The target was a response regulator from an unclassified Herbaspirillum, a protein with a CheY-like receiver domain and a winged-helix DNA-binding domain. The sequence used may cover only one domain.

Target sequence: MKPPIILMIESNGEAIELARFALWRSNFHCILQWYDDADAASERLLHRRRAGPDRQLPRLVLLDPAMMENNGLEFIRAMRSGRATRNIPIVVFADADYPPAMNDLLDAGANEYLQKPEAADDYMQTLLDCVERWGRGRAARQA

The binder was a 64-residue minibinder that started as: MLEEFIELLKDPELRKKVKENRNNPEKQAELLLDAYIEKGGEGGYSKEFYIKFFALVAKEILKQ

Predicted structure:
């Protein structure tokens, strides 16, 4: 089986390193892809002509809304409009002090809104729990 | 940088030095950070993060 792709749109390199460590330590079978450039992430996901052949779509997108204009509303709406991307889970993973946007993002189509814990162990556990909820194969959807 | 740290700990000499300091996470982190930079590693993180992250990786790889 191909491992699922977990795609993180995140500019904080420390958060990425902790995510890589958490997934590695847990033996979660996945490919972690990250983008620290919102335009590059949008190009990969929304402009299929430029994605190249054989580019596997992610099973889960973790979005830091601070990286996107308008909290990522347009990005989420665009994902929901595309036939290939409309069912991909999108979890907003925001800093604890990020301005309130939860209802707008959920209304636009985000599947979940989570706050990043400050403590590294809590961050890693929150990430793992999220990946377990959304990054699993089809069996999780049948529950 | 995780993969670079895993590769660094395959060096028997570095691995031995890190294990000798199992009760001193800051020293373990310094050894790993020095080796990482010597191999051309790039970071822009705080020293506190490097110390924490190196301790996490060493603990897991060396089962301490």
């Amino acid at each position: 089986m191909k491992p699922p792709i977990i795609l993180m749109i995140e500019s904080n390199g420390e958060a990425i390193e902790l995510a890589r460590f958490a997934l590695w330590r847990s033996n979660f079978h996945c490919i972690l892809q990250w983008y620290d450039d919102a335009d590059a992430a949008s190009e990969r996901l929304l402009h299929r002509r430029r994605a190249g052949p054989d580019r596997q779509l992610p099973r889960l997108v973790l979005l830091d809304p601070a990286m996107m204009e308008n909290n990522g509303l347009e990005f989420i709406r665009a994902m929901r409009s595309g036939r290939a991307t409309r069912n991909i889970p999108i979890v907003v993973f925001a800093d604890a002090d990020y301005p309130p946007a939860m209802n707008d993002l959920l209304d636009a189509g985000a599947n979940e809104y989570l706050q990043k814990p400050e403590a590294a162990d809590d961050y890693m556990q929150t990430l793992l729990d999220c990946v377990e909820r959304w990054g699993r194969g089809r069996a999780a959807r049948q529950a | 940088m995780l993969e670079e740290f895993i590769e660094l700990l395959k060096d028997p000499e570095l691995r031995k030095k890190v294990k000798e300091n199992r009760n001193n996470p800051e020293k373990q982190a310094e050894l790993l950070l020095d080796a990482y930079i010597e191999k051309g590693g790039e970071g822009g993180y705080s020293k506190e993060f490097y110390i924490k992250f190196f301790a996490l990786v060493a603990k897991e790889i060396l089962k301490q």

The site lay on the target's helices. It combined the hydrophobic Leu18, Phe21, Trp24, Ala120 and Met124 with Gly13, the acidic Glu14, Glu17 and Asp121, and the basic Arg20 and Arg25. All structures and binding effects described here were inferred by computation, and none was observed experimentally.

Each design was made from, and compared with, the best one so far, called the parent. Mutated residues always belong to the binder, and the residues they contact belong to the target.

## Design 1

M1F, E3D and I6S altered the binder's N-terminal end. Met1 had rested on the target's Glu17, Glu3 had formed a salt bridge with Arg20, and Ile6 had lain against Trp24. Predicted affinity was far lower, and no reliable binding mode emerged. Serine is too small and polar to cover an indole ring as isoleucine does, which may have contributed.

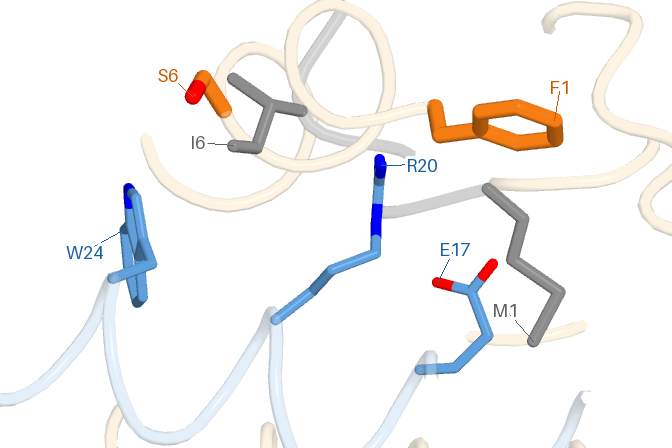
M1F and I6S near the target's Glu17, Arg20 and Trp24, with old side chains gray, new ones orange and target residues blue. Only one of the repeated predictions is pictured each time, with dashes for its possible hydrogen bonds; only those that persist from model to model count as bonds in the text.

## Design 2

L2F replaced a leucine lying against Phe21 and Trp24, while I6G removed the side chain beside Trp24. The predicted effect was negative, and the binder's placement became uncertain. Glycine probably left Trp24 less covered, and it also tends to loosen a helix.

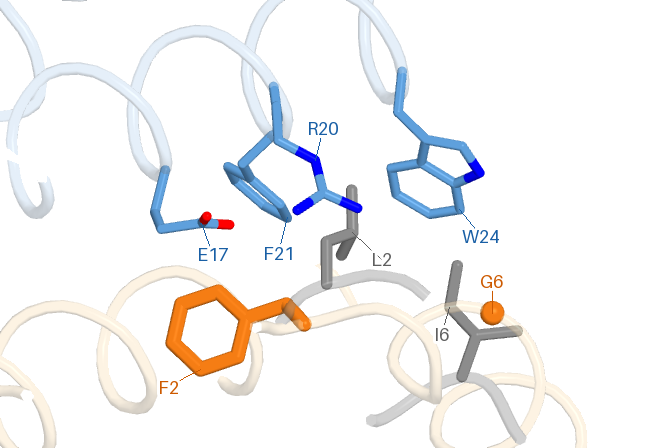
L2F and I6G with the target's Glu17, Arg20, Phe21 and Trp24.

## Design 3

L2R, F49N and L56R changed three hydrophobic residues. Leu2 had touched Phe21 and Trp24, Phe49 had covered Glu14, Glu17 and Leu18, and Leu56 had met Phe21 and Met124. The combination was predicted to be severely damaging, with no convincing complex. Polar and charged groups give up favorable contact with water when buried, a likely penalty here.

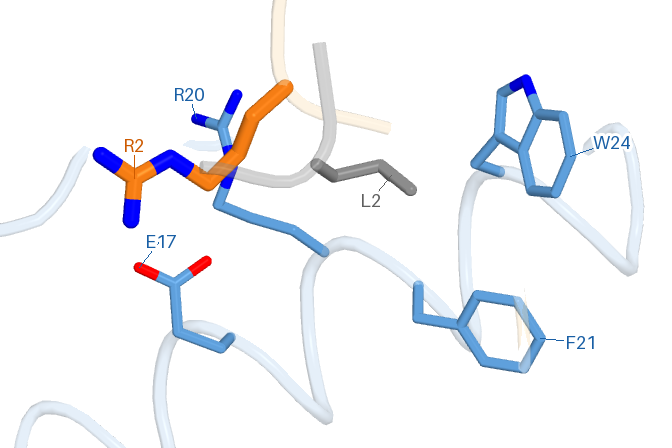
L2R, overlaid on the parent's pose, near the target's Arg20, Phe21 and Trp24.

## Design 4

This design combined L2A, Y45R, K52L and L56I. Leu2 and Leu56 had shared Phe21, and Lys52 had grazed Ala120. Tyr45, in a loop, had packed against Gly13, Glu14 and Glu17, hydrogen bonding to Glu17 and the Gly13 backbone. A much weaker binder was expected, and its position could not be established. Arginine might suit the nearby glutamates, but any benefit was apparently outweighed by lost packing.

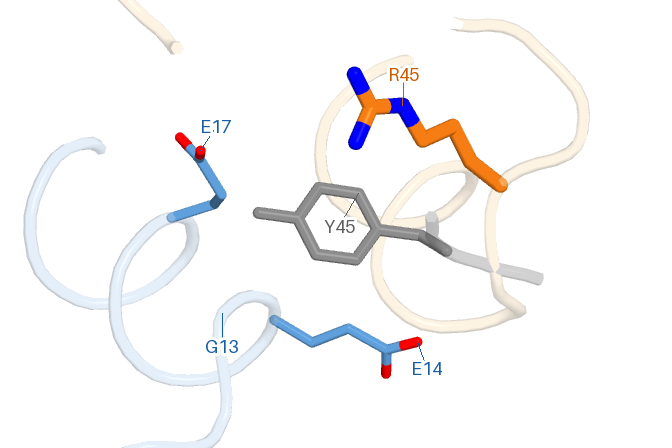
Y45R, superimposed on the parent's pose, with the target's Gly13, Glu14 and Glu17.

## Design 5

L2I and F49L reshaped the contacts with Phe21 and Trp24 and with Glu14, Glu17 and Leu18, respectively. S46D changed a serine that brushed Glu14. Predicted affinity was much lower, without a dependable pose. Keeping a side chain hydrophobic need not preserve its fit, and the aspartate may also have repelled Glu14.

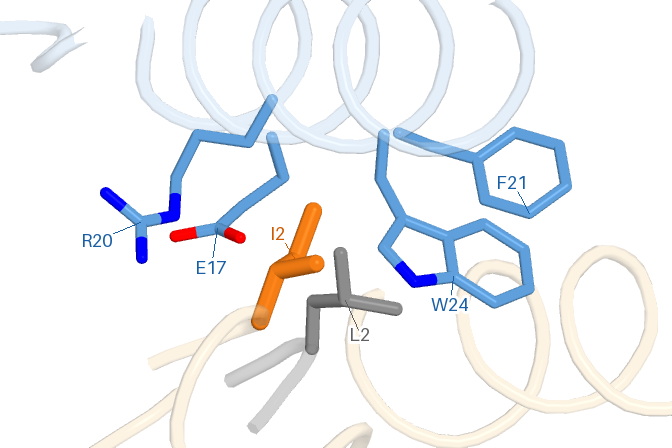
L2I beside the target's Arg20, Phe21 and Trp24.

## Design 6

E42K changed a loop residue with no lasting target contact, and K52M changed the helix 4 lysine that grazed Ala120. The pair was predicted to be advantageous and became the parent. Met52 packed against both Leu18 and Ala120, while Lys42 made no consistent contact. Methionine offers a flexible chain like lysine's without the charge, so it plausibly suited this nonpolar spot, although neither mutation was tested alone.

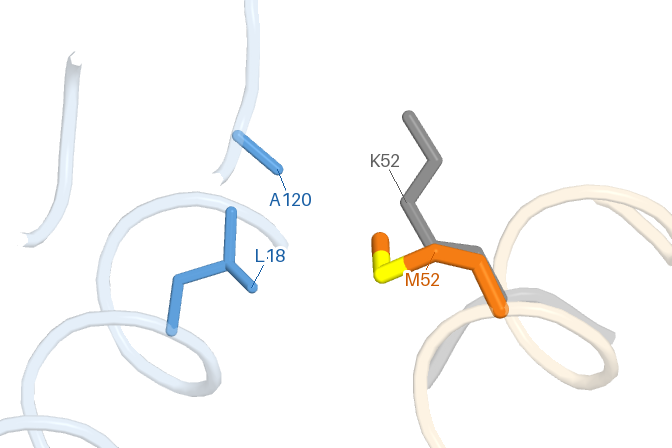
K52M with the target's Leu18 and Ala120.

## Design 7

M52R, F53R and E60D all fell on helix 4. Met52 had contacted Leu18 and Ala120, Phe53 had lain over Glu17, Leu18 and Phe21, and Glu60 had reached Phe21, Trp24 and Arg25. The predicted effect was strongly negative, and no binding mode was trustworthy. Two bulky cations were probably hard to accommodate around Leu18.

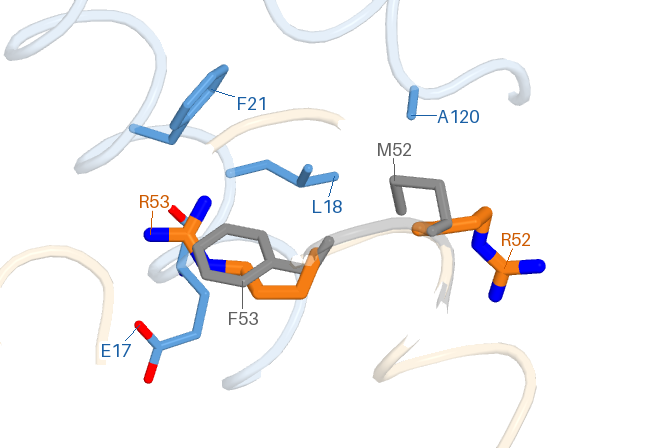
F53R and M52R, placed on the parent's pose, near the target's Glu17, Leu18, Phe21 and Ala120.

## Design 8

K42E and M52K restored the starting residues, and G44P added a loop proline. Of the three old residues, only Met52 had steady contacts, with Leu18 and Ala120. The result was expected to be a weaker binder. Lys52 still touched Ala120 but no longer Leu18, while Glu42 and Pro44 had no stable partners. This supported a role for Met52, though the charge reversal or the stiffer loop could also have mattered.

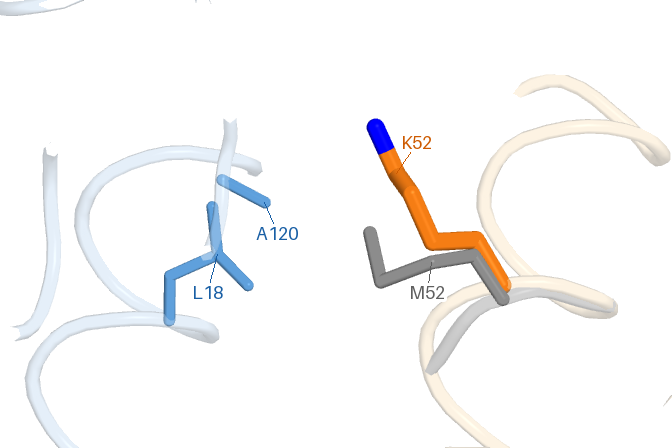
M52K next to the target's Leu18 and Ala120.

## Design 9

The mutations were L2K, M52S and E60D. Leu2 and Glu60 had both contacted Phe21 and Trp24, with Glu60 also meeting Arg25, and Met52 had spanned Leu18 and Ala120. They were predicted to be highly damaging, leaving the pose unresolved. A charge beside the aromatic rings and two shortened side chains likely eroded the hydrophobic packing.

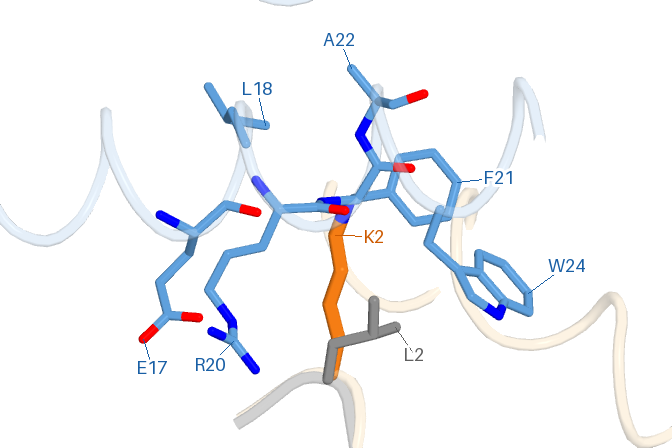
L2K, laid over the parent's pose, near the target's Arg20, Phe21 and Trp24.

## Design 10

L2M, E3L, Y45F and F49Y came together. Leu2 had touched Phe21 and Trp24, whereas Glu3 had no steady partner in this parent. Tyr45 and Phe49 had shared Glu14 and Glu17, with Tyr45 hydrogen bonding to Glu17. Predicted affinity was far lower, and no credible complex formed. Phe45 lacked the hydroxyl for that bond, and Tyr49 may have brought an unwelcome one near Leu18.

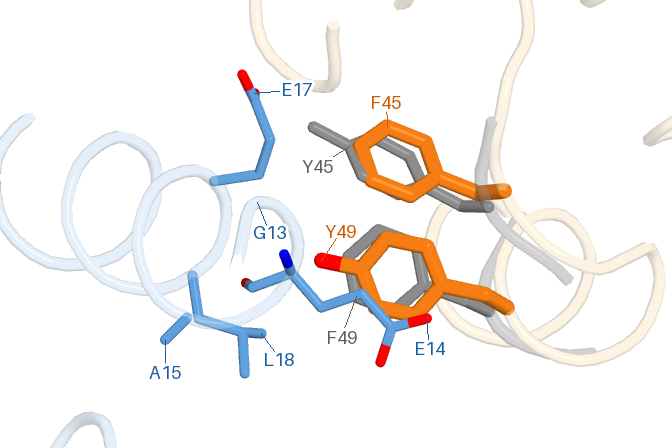
Y45F and F49Y with the target's Gly13, Glu14, Glu17 and Leu18.

## Design 11

This design carried E3D, F5G, I6L and I61V. Glu3 and Phe5 had lacked regular target contacts, Ile6 had packed against Trp24, and Ile61 had only skimmed it. It was expected to be a much stronger binder and became the parent. Leu6 still packed against Trp24, Val61 skimmed it, and Asp3 and Gly5 had no steady partners, so the contacts did not explain the gain. A subtler fit around Trp24 was one possibility. E3D, also present in design 1, was evidently acceptable in this setting.

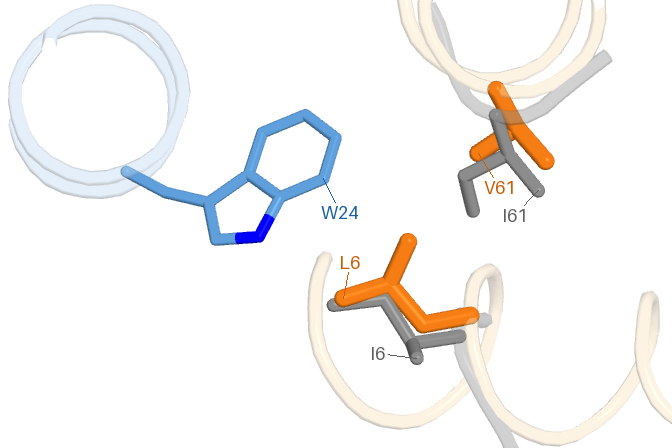
I6L and I61V around the target's Trp24.

## Design 12

L2E, L6V and V57I changed residues that had covered Phe21 and Trp24. Y45D replaced the tyrosine lying against Gly13, Glu14 and Glu17. The predicted effect was sharply negative, with no secure placement of the binder. Glu2 probably suited the aromatic surface poorly, and Asp45 would have faced two like charges.

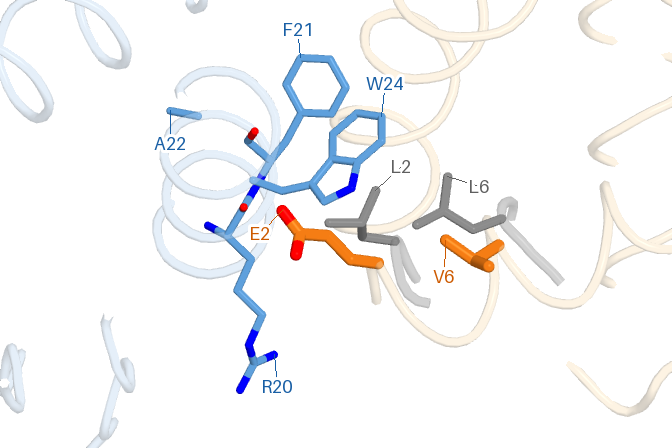
L2E and L6V, overlaid on the parent's pose, near the target's Arg20, Phe21 and Trp24.

## Design 13

L2F, F53L, L56F and E60K each changed a residue touching the target's Phe21. Glu60 had also lain against Trp24 and Arg25. A far weaker binder was expected, and the modelled complex was unreliable. Redistributing bulk around Phe21 may have spoiled the fit, while Lys60 could have repelled Arg25.

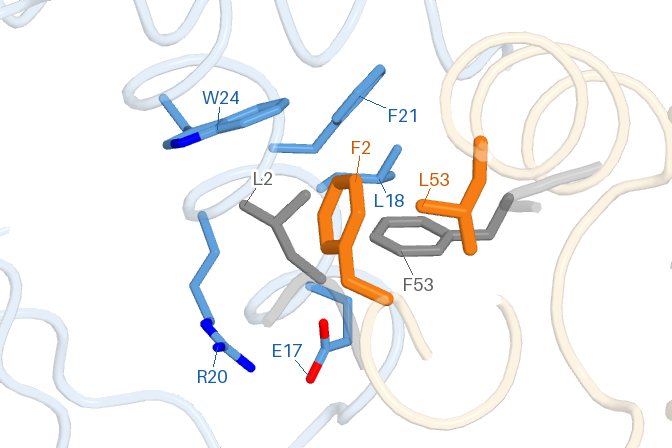
L2F and F53L with the target's Glu17, Leu18, Phe21 and Trp24.

## Design 14

L2Y and E60Y put tyrosines in place of residues contacting Phe21 and Trp24. F49K replaced the ring over Glu14, Glu17 and Leu18. The set was predicted to be very damaging and gave no clear binding mode. The tyrosines may have crowded the target's rings, and lysine, despite the nearby acids, probably could not replace phenylalanine's broad packing surface.

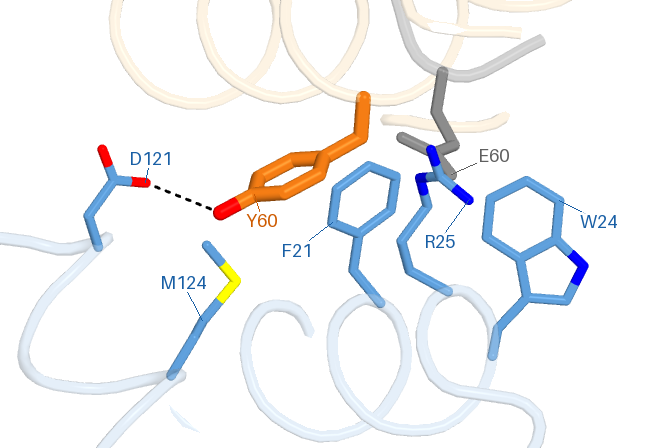
E60Y near the target's Phe21, Trp24, Arg25 and Met124.

## Design 15

Y45H changed the tyrosine hydrogen bonded to Glu17, and M52W changed the methionine against Leu18 and Ala120. Predicted affinity was much lower, and the binder's orientation was left in doubt. Histidine has a shorter reach than tyrosine, and rigid tryptophan may have been too large for the space methionine filled.

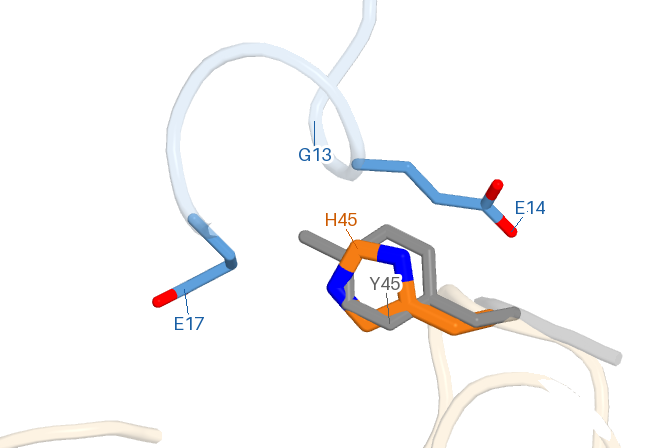
Y45H with the target's Gly13, Glu14 and Glu17.

## Design 16

G43M lay in the loop before helix 4, and K47R and E48K lay at the start of that helix. None of the old residues had consistently touched the target. The predicted effect was positive, and this design became the parent. The new side chains made no steady contacts either, but elsewhere the binder's Asp3 gained a salt bridge with Arg20. Any benefit was probably indirect, perhaps through loop shape or added positive charge near an acidic part of the site.

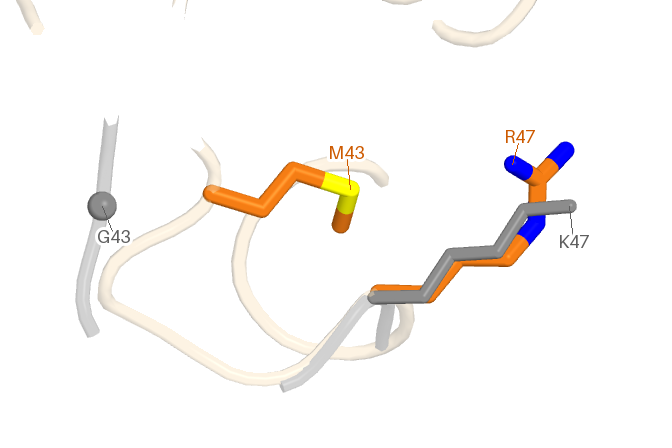
G43M and K47R, with no target residue close enough to be drawn.

## Design 17

This design combined M1L, L2F, F49M and V61I. Met1 had packed against Glu17 and hydrogen bonded to it through its own backbone, and Leu2 had contacted Arg20, Phe21 and Trp24. Phe49 had covered Glu14, Glu17 and Leu18, and Val61 had grazed Trp24. It was expected to be a far weaker binder, with no well-defined pose. Every position stayed hydrophobic, which pointed to shape as the likely problem.

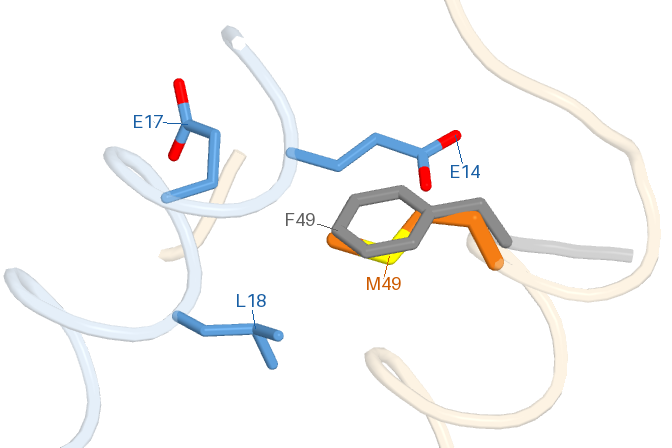
F49M beside the target's Glu14, Glu17 and Leu18.

## Design 18

F53Q, L56E and E60D changed the face of helix 4 that lay on Phe21. Phe53 had also touched Glu17 and Leu18, Leu56 had met Met124, and Glu60 had reached Trp24 and Arg25. The predicted effect was heavily negative, and no believable complex remained. Polar groups likely covered Phe21 poorly, and Glu56 may have been repelled by the target's Asp121.

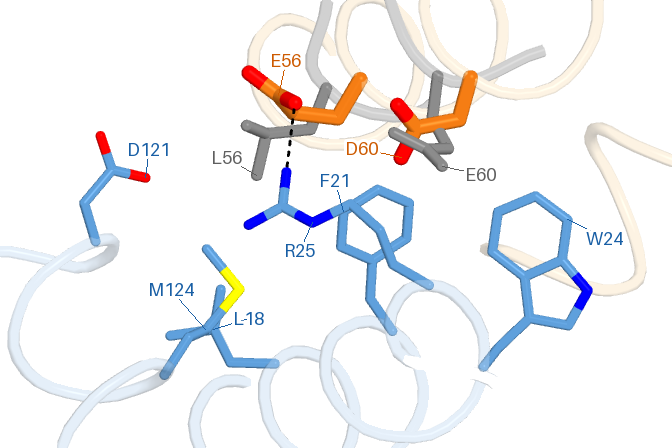
E60D and L56E near the target's Phe21, Trp24, Arg25, Asp121 and Met124.

## What the predictions favored

Design 16 was the best overall, with a confidently modelled interface and much higher predicted affinity than the start. It carried E42K and K52M from design 6; E3D, F5G, I6L and I61V from design 11; and its own G43M, K47R and E48K.

Final sequence: MLDEGLELLKDPELRKKVKENRNNPEKQAELLLDAYIEKGGKMGYSRKFYIMFFALVAKEVLKQ

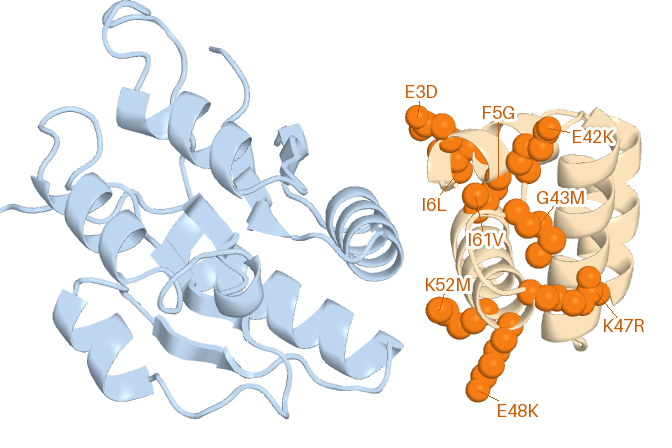
The final complex, with the target pale blue, the binder pale orange and side chains that differ from the start as orange spheres.

The predictions favored close hydrophobic coverage of the target's Phe21 and Trp24. The binder supplied this through aliphatic Leu2, Leu6, Leu56 and Val57 and aromatic Phe53. Around the target's Leu18, they favored phenylalanines at binder positions 49 and 53 and a flexible, uncharged methionine at 52 that also reached Ala120.

At the edges, the favored design used Tyr45 to pack and hydrogen bond at Gly13 and Glu17, Met1 against Glu17, and acidic Asp3 to pair with Arg20. Glu60 provided a long side chain across Phe21, Trp24 and Arg25.

Because mutations always came in groups, these preferences were inferences from combinations. The predictions argued against charged or small polar residues in the hydrophobic patch, stripping the side chain from position 6, and shortening or replacing Glu60. Even conservative swaps called for caution, since every design that altered Leu2, Tyr45, Phe49, Phe53 or Leu56 had lower predicted affinity.